# Antibody Fv substitutions against a bacterial DUF2007 domain-containing protein

Target sequence: MSTQRYLFLMKGTLVLAQPLAAPETGELLASLLQQGFVVGPLQVWAGSAEQALACYERAAQQQAFADALQGAEPELAGVSA

Starting Fv: VH: EVQLQQSGAELVKPGASVKLSCTASGFTFTSYRMHWVKQRPEQGLEWIGRIDPKDGDTKYDPKFQGKATITADTSSNSAYLQLSSLTSEDTAVYYCSRDSFTGALDYWGQGTLVTVSA VL: DIQMTQSPSSLSASLGGKVTITCKASQDIFKALAWYQHKPGKGPRLLIHYASTLQPGIPSRFSGSGSGRDYSFSISNLEPEDIATYYCLQIFDGYTFGGGTKLEIK

The two are predicted to dock like this:
Amino acid sequence: MSTQRYLFLMKGTLVLAQPLAAPETGELLASLLQQGFVVGPLQVWAGSAEQALACYERAAQQQAFADALQGAEPELAGVSA
Amino acid sequence: EVQLQQSGAELVKPGASVKLSCTASGFTFTSYRMHWVKQRPEQGLEWIGRIDPKDGDTKYDPKFQGKATITADTSSNSAYLQLSSLTSEDTAVYYCSRDSFTGALDYWGQGTLVTVSA
Amino acid sequence: DIQMTQSPSSLSASLGGKVTITCKASQDIFKALAWYQHKPGKGPRLLIHYASTLQPGIPSRFSGSGSGRDYSFSISNLEPEDIATYYCLQIFDGYTFGGGTKLEIK
Repeated sequence: MSTQRYLFLMKGTLVLAQPLAAPETGELLASLLQQGFVVGPLQVWAGSAEQALACYERAAQQQAFADALQGAEPELAGVSA
Repeated sequence: EVQLQQSGAELVKPGASVKLSCTASGFTFTSYRMHWVKQRPEQGLEWIGRIDPKDGDTKYDPKFQGKATITADTSSNSAYLQLSSLTSEDTAVYYCSRDSFTGALDYWGQGTLVTVSA
Repeated sequence: DIQMTQSPSSLSASLGGKVTITCKASQDIFKALAWYQHKPGKGPRLLIHYASTLQPGIPSRFSGSGSGRDYSFSISNLEPEDIATYYCLQIFDGYTFGGGTKLEIK
């Protein structure tokens, strides 16, 4: 099973996962950035975009829970890599 | 367990206003956006809008601008939908939902029936 | 403003059979599409997110696929509890439901 590095494109609460090394990624990034998406700082190794999104969801939930215990605004700490 | 508990059915007259509530439990209310969705008997689901309870930021479908007002109260973990100037077109079931951190509407309330009748 | 065209508006099928429902977007929505089951008296139930990702607890006889503008949803091995109305929802820019598909089982 090969894994590859995924980056995340975000707009509001919508998150899309895109493999870094795919041949179409440059054109997709250009199109999505023009449509108001931003590239998030988190990158993950995953076997699919679906697995990458699931990883993102779990990490965001963990961060939101941790932030609620501290009273701080949630932020994905792993994204500052 | 994530739960969204909605207020009871409403019978209201044309021209009046109504305010529906949705009380959340089982998750950190301020970490998720809350959405409202309309379902008329012969029409499908229509998205009304959403609110971010942390800062009160709202967004509406253009069809509901001026009709719907969404608010939230973080002290009671509740979101609200106010519908104004009611007409027969507003007779519907109204659902609240929350989004996931990837944008899905993953949990839903049971719905509140609003009937607008003279 | 993104339009979603869902087909067909109604279906009748036999137990154990398979049905397929389609949604077409007016523009590329980059798989930002979900599928919902809606039964009277209950809130909608999320079945599939990101065009093809099955939600936890949803049976594998539900499936979704598609990209760009064209998306499909299928139910295999139809069971009586599958009687419902099904909706797609695009979440790429705003939120737009398809018109819905009422499923009846003979």

The site on this DUF2007 domain-containing protein combines a loop and strand running from Lys11 to Ala17 with nearby helices. Those helices present the hydrophobic Leu28, Leu32 and Leu53 alongside the acidic Glu50 and Glu57. The antibody's CDR-H3 starts against target Thr13, Val15 and the helix bearing Glu57, while its VL loops cover target Lys11, Leu14 and the helical leucines.

Antibody residues are labelled VH or VL and numbered sequentially along each chain. All structures and binding changes here are computed rather than measured. Each variant is built on, and compared with, the best design so far.

## 1. VL Asp93Trp

VL Asp93, in CDR-L3, forms a salt bridge with target Lys11. With tryptophan here, predicted affinity decreases sharply, and the complex has no reliable pose. A bulky, neutral indole cannot supply the charge that paired with the lysine, which may explain the loss.

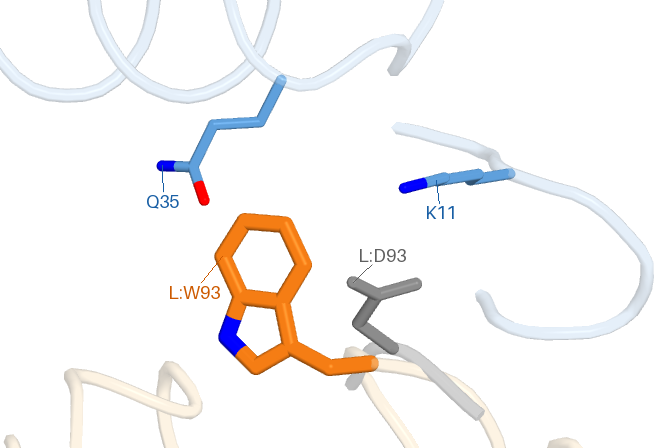
VL Asp93Trp overlaid on the earlier pose near target Lys11 and Gln35, with the old side chain gray, the new one orange and target residues blue. Here and below, any dashes link polar atoms that lie close in one sampled model; a bond that most other predictions lack is treated as absent in the text.

## 2. VH Gly103Phe

VH Gly103, in CDR-H3, makes a backbone-to-backbone hydrogen bond with target Thr13. The variant comes out far behind in the prediction, with no trustworthy binding geometry. Where two backbones approach this closely, there is probably little room for a ring.

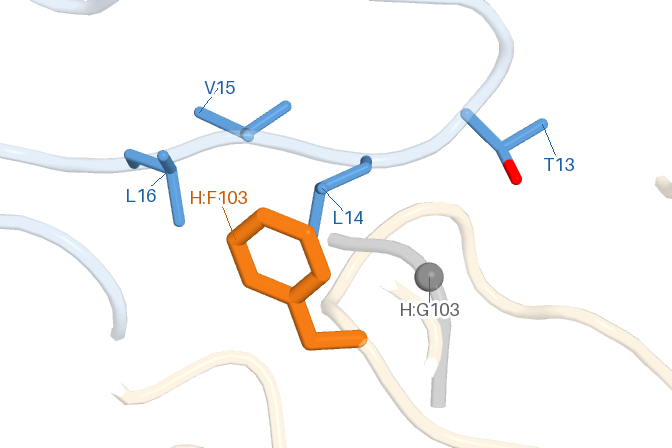
VH Gly103Phe overlaid on the earlier pose beside target Thr13, Leu14, Val15 and Leu16.

## 3. VH Phe101Tyr

VH Phe101 lies against target Glu57, Ala60, Gln61 and Ala64, and its backbone hydrogen-bonds to Glu57. Adding a hydroxyl is computed to be strongly unfavorable and leaves the pose uncertain. The polar group may be hard to accommodate against the helix, though the contacts do not explain so large an effect.

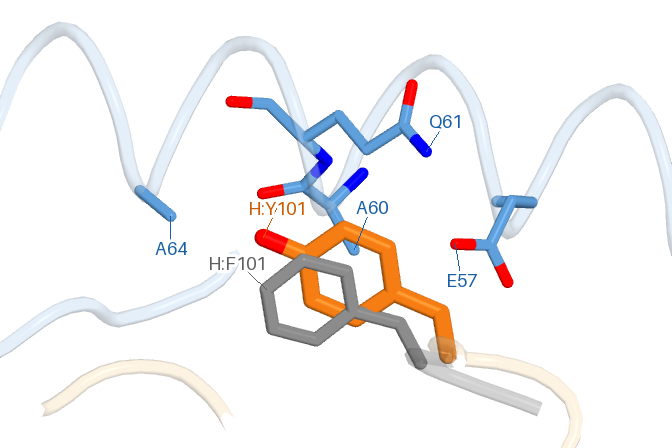
VH Phe101Tyr overlaid on the earlier pose with target Glu57, Ala60, Gln61 and Ala64.

## 4. VH Ser100Asn

VH Ser100 only grazes target Thr13 and Glu57. Asparagine is predicted to diminish binding greatly, and no dependable complex emerges. Such light contacts offer little explanation; perhaps the small serine helps CDR-H3 hold its shape.

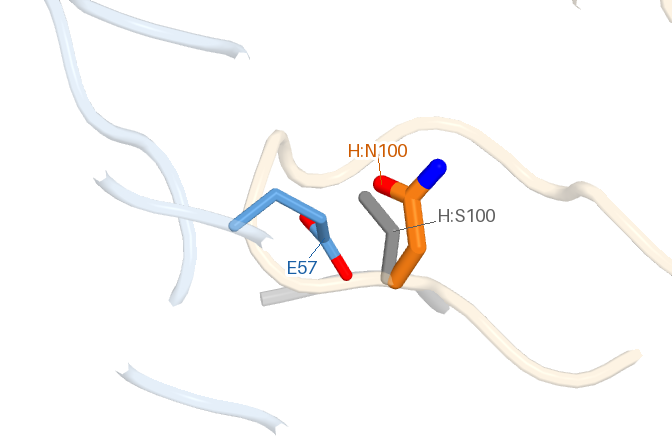
VH Ser100Asn overlaid on the earlier pose near target Glu57.

## 5. VL Ala32Lys

VL Ala32, in CDR-L1, rests on target Leu14. Predicted affinity decreases steeply with lysine, and the Fv cannot be placed with confidence. A long, charged side chain likely fits poorly where a methyl group met a hydrophobic surface.

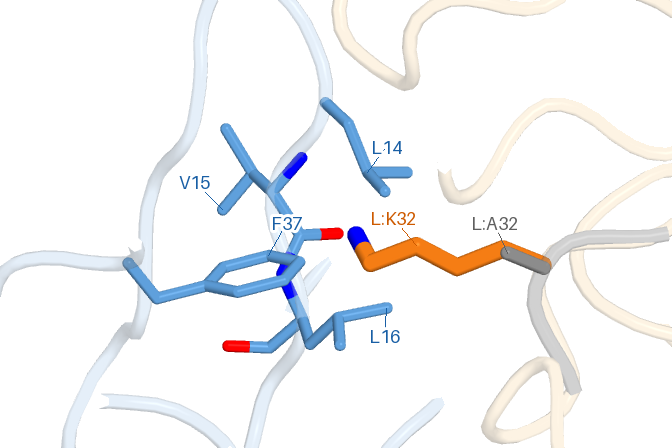
VL Ala32Lys overlaid on the earlier pose among target Leu14, Val15, Leu16 and Phe37.

## 6. VH Thr28Ile

VH Thr28, in CDR-H1, touches target Ala68. The isoleucine variant comes out ahead in the prediction and becomes the best design so far.

VH Ile28 keeps the Ala68 contact and also reaches target Phe65. Elsewhere, VL Thr53 now meets target Glu50. Isoleucine retains threonine's branched shape but is larger and wholly nonpolar, which plausibly suits this hydrophobic end of the helix.

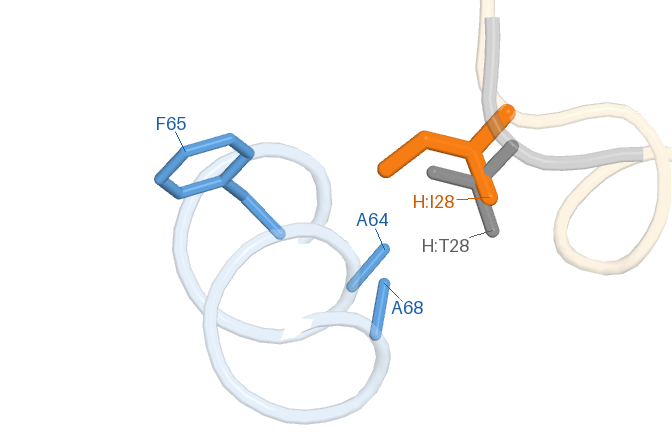
VH Thr28Ile beside target Ala64, Phe65 and Ala68.

## 7. VL Asp93Val

In the design now carrying VH Ile28, VL Asp93 still pairs with target Lys11. Valine is computed to be highly unfavorable, with no reliable pose. It is much smaller than tryptophan, so the missing charge looks a likelier shared cause than bulk.

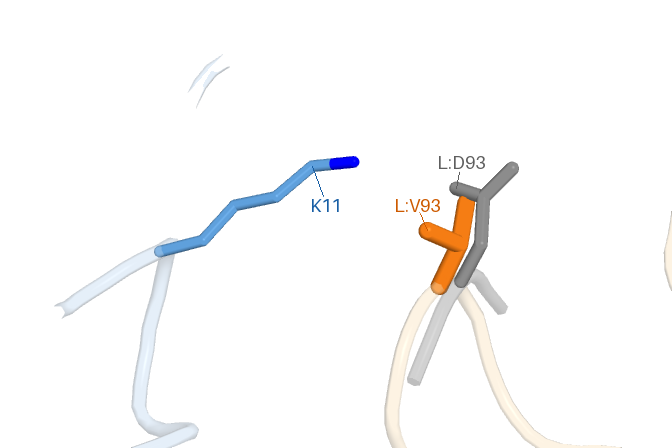
VL Asp93Val overlaid on the earlier pose next to target Lys11.

## 8. VH Gly103Trp

Tryptophan replaces the VH glycine whose backbone bonds to target Thr13. This substitution is predicted to diminish binding severely, and the docking is uncertain. As with phenylalanine, the ring probably keeps the loop from settling against the target.

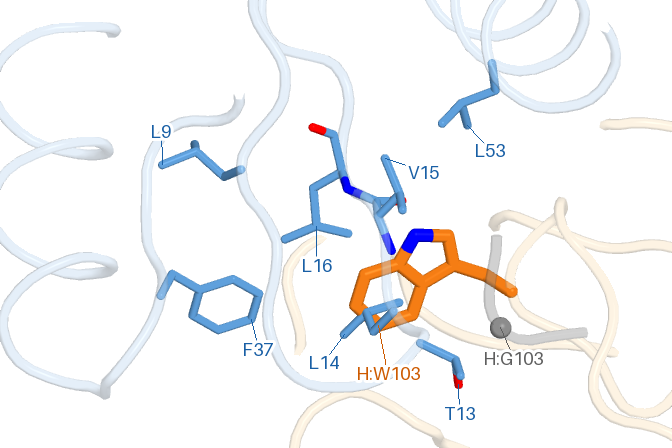
VH Gly103Trp overlaid on the earlier pose among target residues including Thr13, Leu14, Val15 and Leu16.

## 9. VH Gly103Lys

The same backbone partner of target Thr13 becomes a flexible, charged lysine. The variant comes out well behind in the prediction and lacks a credible pose. The difficulty therefore seems to extend beyond rigid aromatic rings.

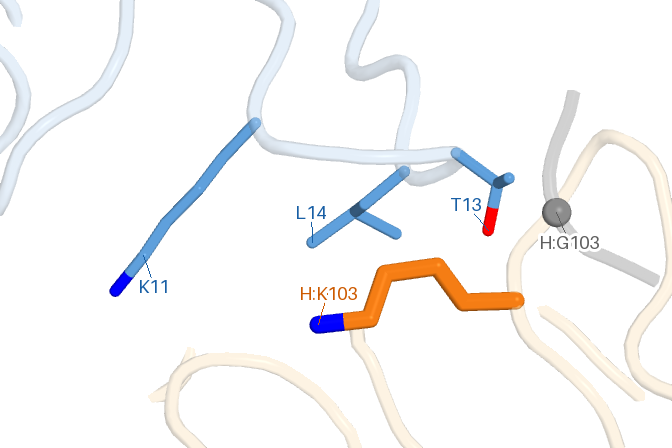
VH Gly103Lys near target Lys11, Thr13 and Leu14.

## 10. VH Gly103Ile

Here a branched aliphatic residue replaces VH Gly103 at its hydrogen bond with target Thr13. Predicted affinity decreases heavily, again without a settled pose. Aromatic, charged and aliphatic replacements all fare alike, suggesting that the position needs glycine's small size or its backbone freedom.

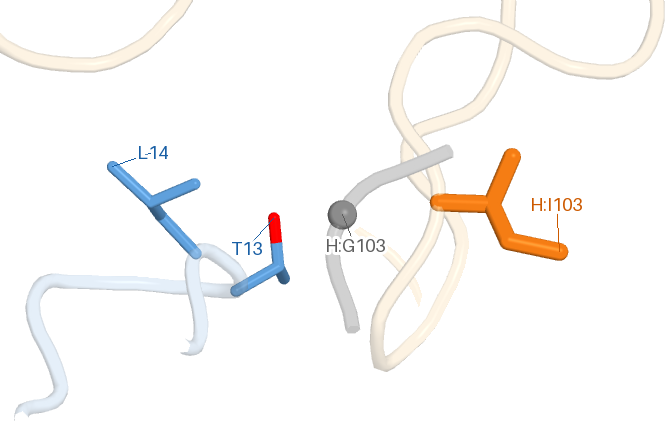
VH Gly103Ile beside target Thr13 and Leu14.

## 11. VL Phe92Leu

VL Phe92, in CDR-L3, nestles against target Leu32, Gln35 and Phe37. Leucine is computed to be very unfavorable, and the bound arrangement becomes unclear. Hydrophobicity alone appears insufficient: the broad, flat ring may be needed to span these residues and meet the target's own phenylalanine.

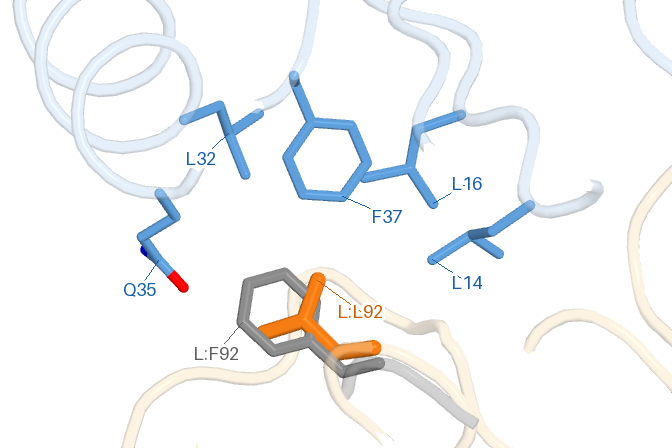
VL Phe92Leu with target Leu14, Leu16, Leu32, Gln35 and Phe37.

## 12. VH Thr102Phe

VH Thr102 sits against target Val15, and their backbones share a hydrogen bond. It also hydrogen-bonds to target Glu57 through both backbone and side chain. With phenylalanine, the design comes out far behind in the prediction.

The new ring only leans on Glu57. The Val15 contacts and the hydrogen bonds disappear, and neighboring VH Phe101 loses its own hold on Glu57. The larger residue probably displaces the loop from the target strand.

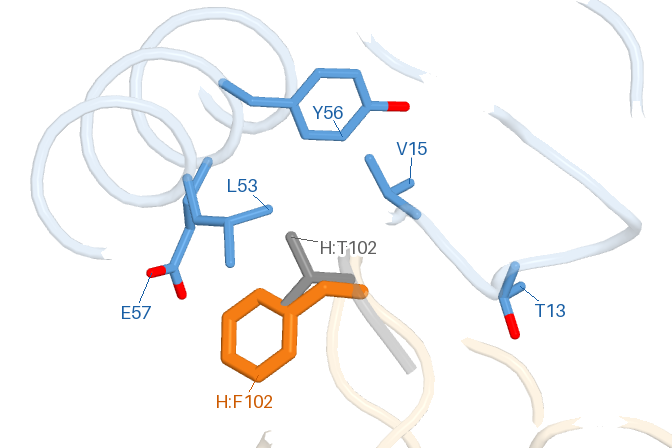
VH Thr102Phe among target Thr13, Val15, Leu53, Tyr56 and Glu57.

## 13. VL Thr53Ile

VL Thr53, in CDR-L2, lies against target Glu50. Isoleucine is predicted to boost binding, and it joins VH Ile28 in the best design so far.

VL Ile53 touches the same glutamate, perhaps covering the nonpolar stem of its side chain better, but the contacts do not clearly explain the gain. Meanwhile, VH Phe101 and VH Thr102 lose their hydrogen bonds to target Glu57, so those bonds appear dispensable.

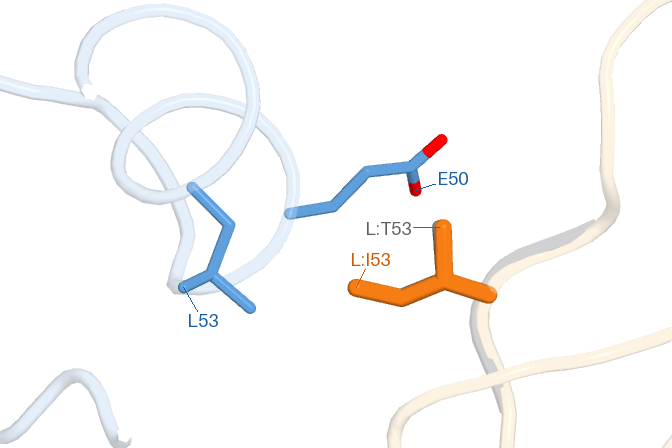
VL Thr53Ile beside target Glu50 and Leu53.

## 14. VL Asp93Ile

With both isoleucine substitutions in place, VL Asp93 remains the salt-bridge partner of target Lys11. Isoleucine at this position is computed to be deeply unfavorable and yields no convincing pose. Like tryptophan and valine, it presumably leaves the lysine without a countercharge.

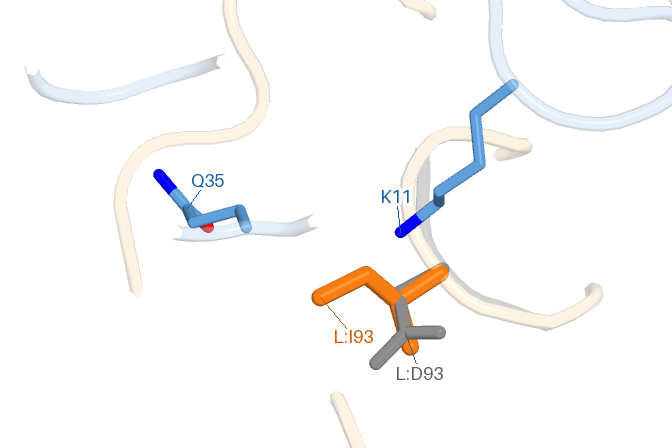
VL Asp93Ile overlaid on the earlier pose near target Lys11 and Gln35.

## 15. VH Thr102Arg

VH Thr102 now contacts target Val15 through packing and their shared backbone hydrogen bond. Predicted affinity decreases with arginine, so threonine stays.

VH Arg102 forms a salt bridge with target Glu57 and lies along Glu57 and Leu53. However, it gives up Val15, and VH Phe101 no longer touches Glu57. Both large replacements at this position lose the strand contact, which suggests that it is worth more than a new charge pair.

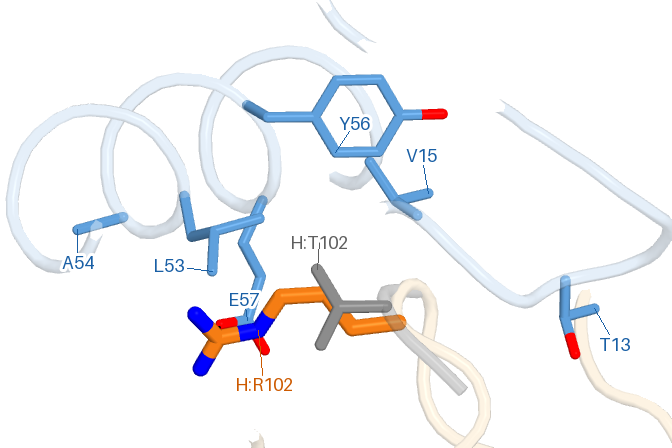
VH Thr102Arg among target Thr13, Val15, Leu53, Tyr56 and Glu57.

## 16. VL Phe30Val

VL Phe30, in CDR-L1, covers target Leu28 and Leu32. Predicted affinity increases with valine, and the substitution is kept.

VL Val30 retains target Leu28 and exchanges Leu32 for Leu16. The backbone of VL Phe92 gains a hydrogen bond to target Lys11, while VH Phe101 loses contact with target Glu57. The smaller hydrophobic side chain may let VL settle closer to the target strand.

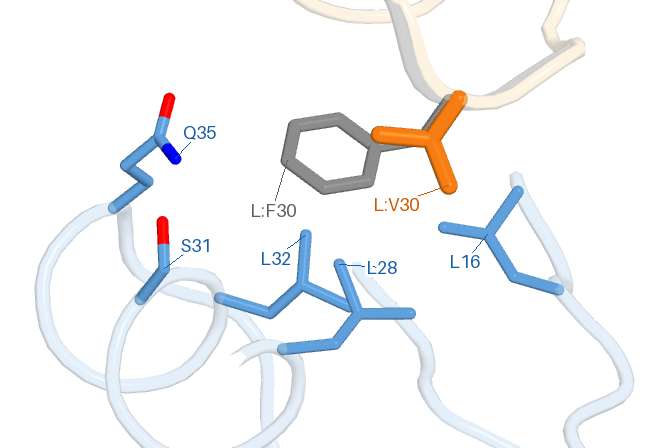
VL Phe30Val with target Leu16, Leu28, Ser31, Leu32 and Gln35.

## The resulting design

The best design overall is VH Thr28Ile + VL Thr53Ile + VL Phe30Val. It comes out far ahead of the starting Fv in the prediction, and its interface is modelled with confidence.

Final Fv: VH: EVQLQQSGAELVKPGASVKLSCTASGFIFTSYRMHWVKQRPEQGLEWIGRIDPKDGDTKYDPKFQGKATITADTSSNSAYLQLSSLTSEDTAVYYCSRDSFTGALDYWGQGTLVTVSA VL: DIQMTQSPSSLSASLGGKVTITCKASQDIVKALAWYQHKPGKGPRLLIHYASILQPGIPSRFSGSGSGRDYSFSISNLEPEDIATYYCLQIFDGYTFGGGTKLEIK

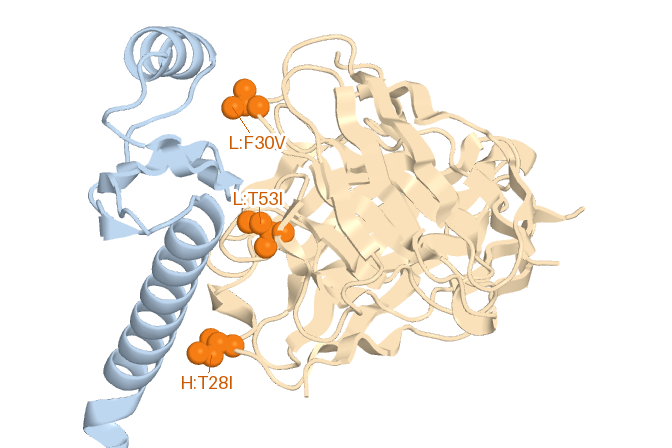
The whole final complex, with the target pale blue, the Fv pale orange and the side chains that differ from the start as orange spheres.

## What this target wants from a binder

The predictions favor a close fit along the target's loop and strand from Lys11 to Ala17. That means glycine at VH 103 for the backbone bond to Thr13, a compact threonine at VH 102 against Val15, and a small alanine at VL 32 over Leu14. Aspartate at VL 93 supplies the negative charge for Lys11. VH Arg33, VH Asp99, VL Tyr50 and VL Ile91 also contact this stretch, though they remain untested.

Against the helices, the predictions prefer phenylalanine at VL 92, facing target Leu32, Gln35 and Phe37, and at VH 101, facing target Ala60 and Gln61. The computed gains come from branched aliphatic residues around this core: isoleucine at VH 28 and VL 53, and valine at VL 30.

They disfavor bulky residues at VH 102 and 103, lysine at VL 32, and hydrophobic replacements for VL Asp93. Even conservative changes to VH Ser100, VH Phe101 or VL Phe92 are predicted to be costly. Polar bonds to target Glu57 appear optional and do not seem worth giving up the backbone pairing with Val15.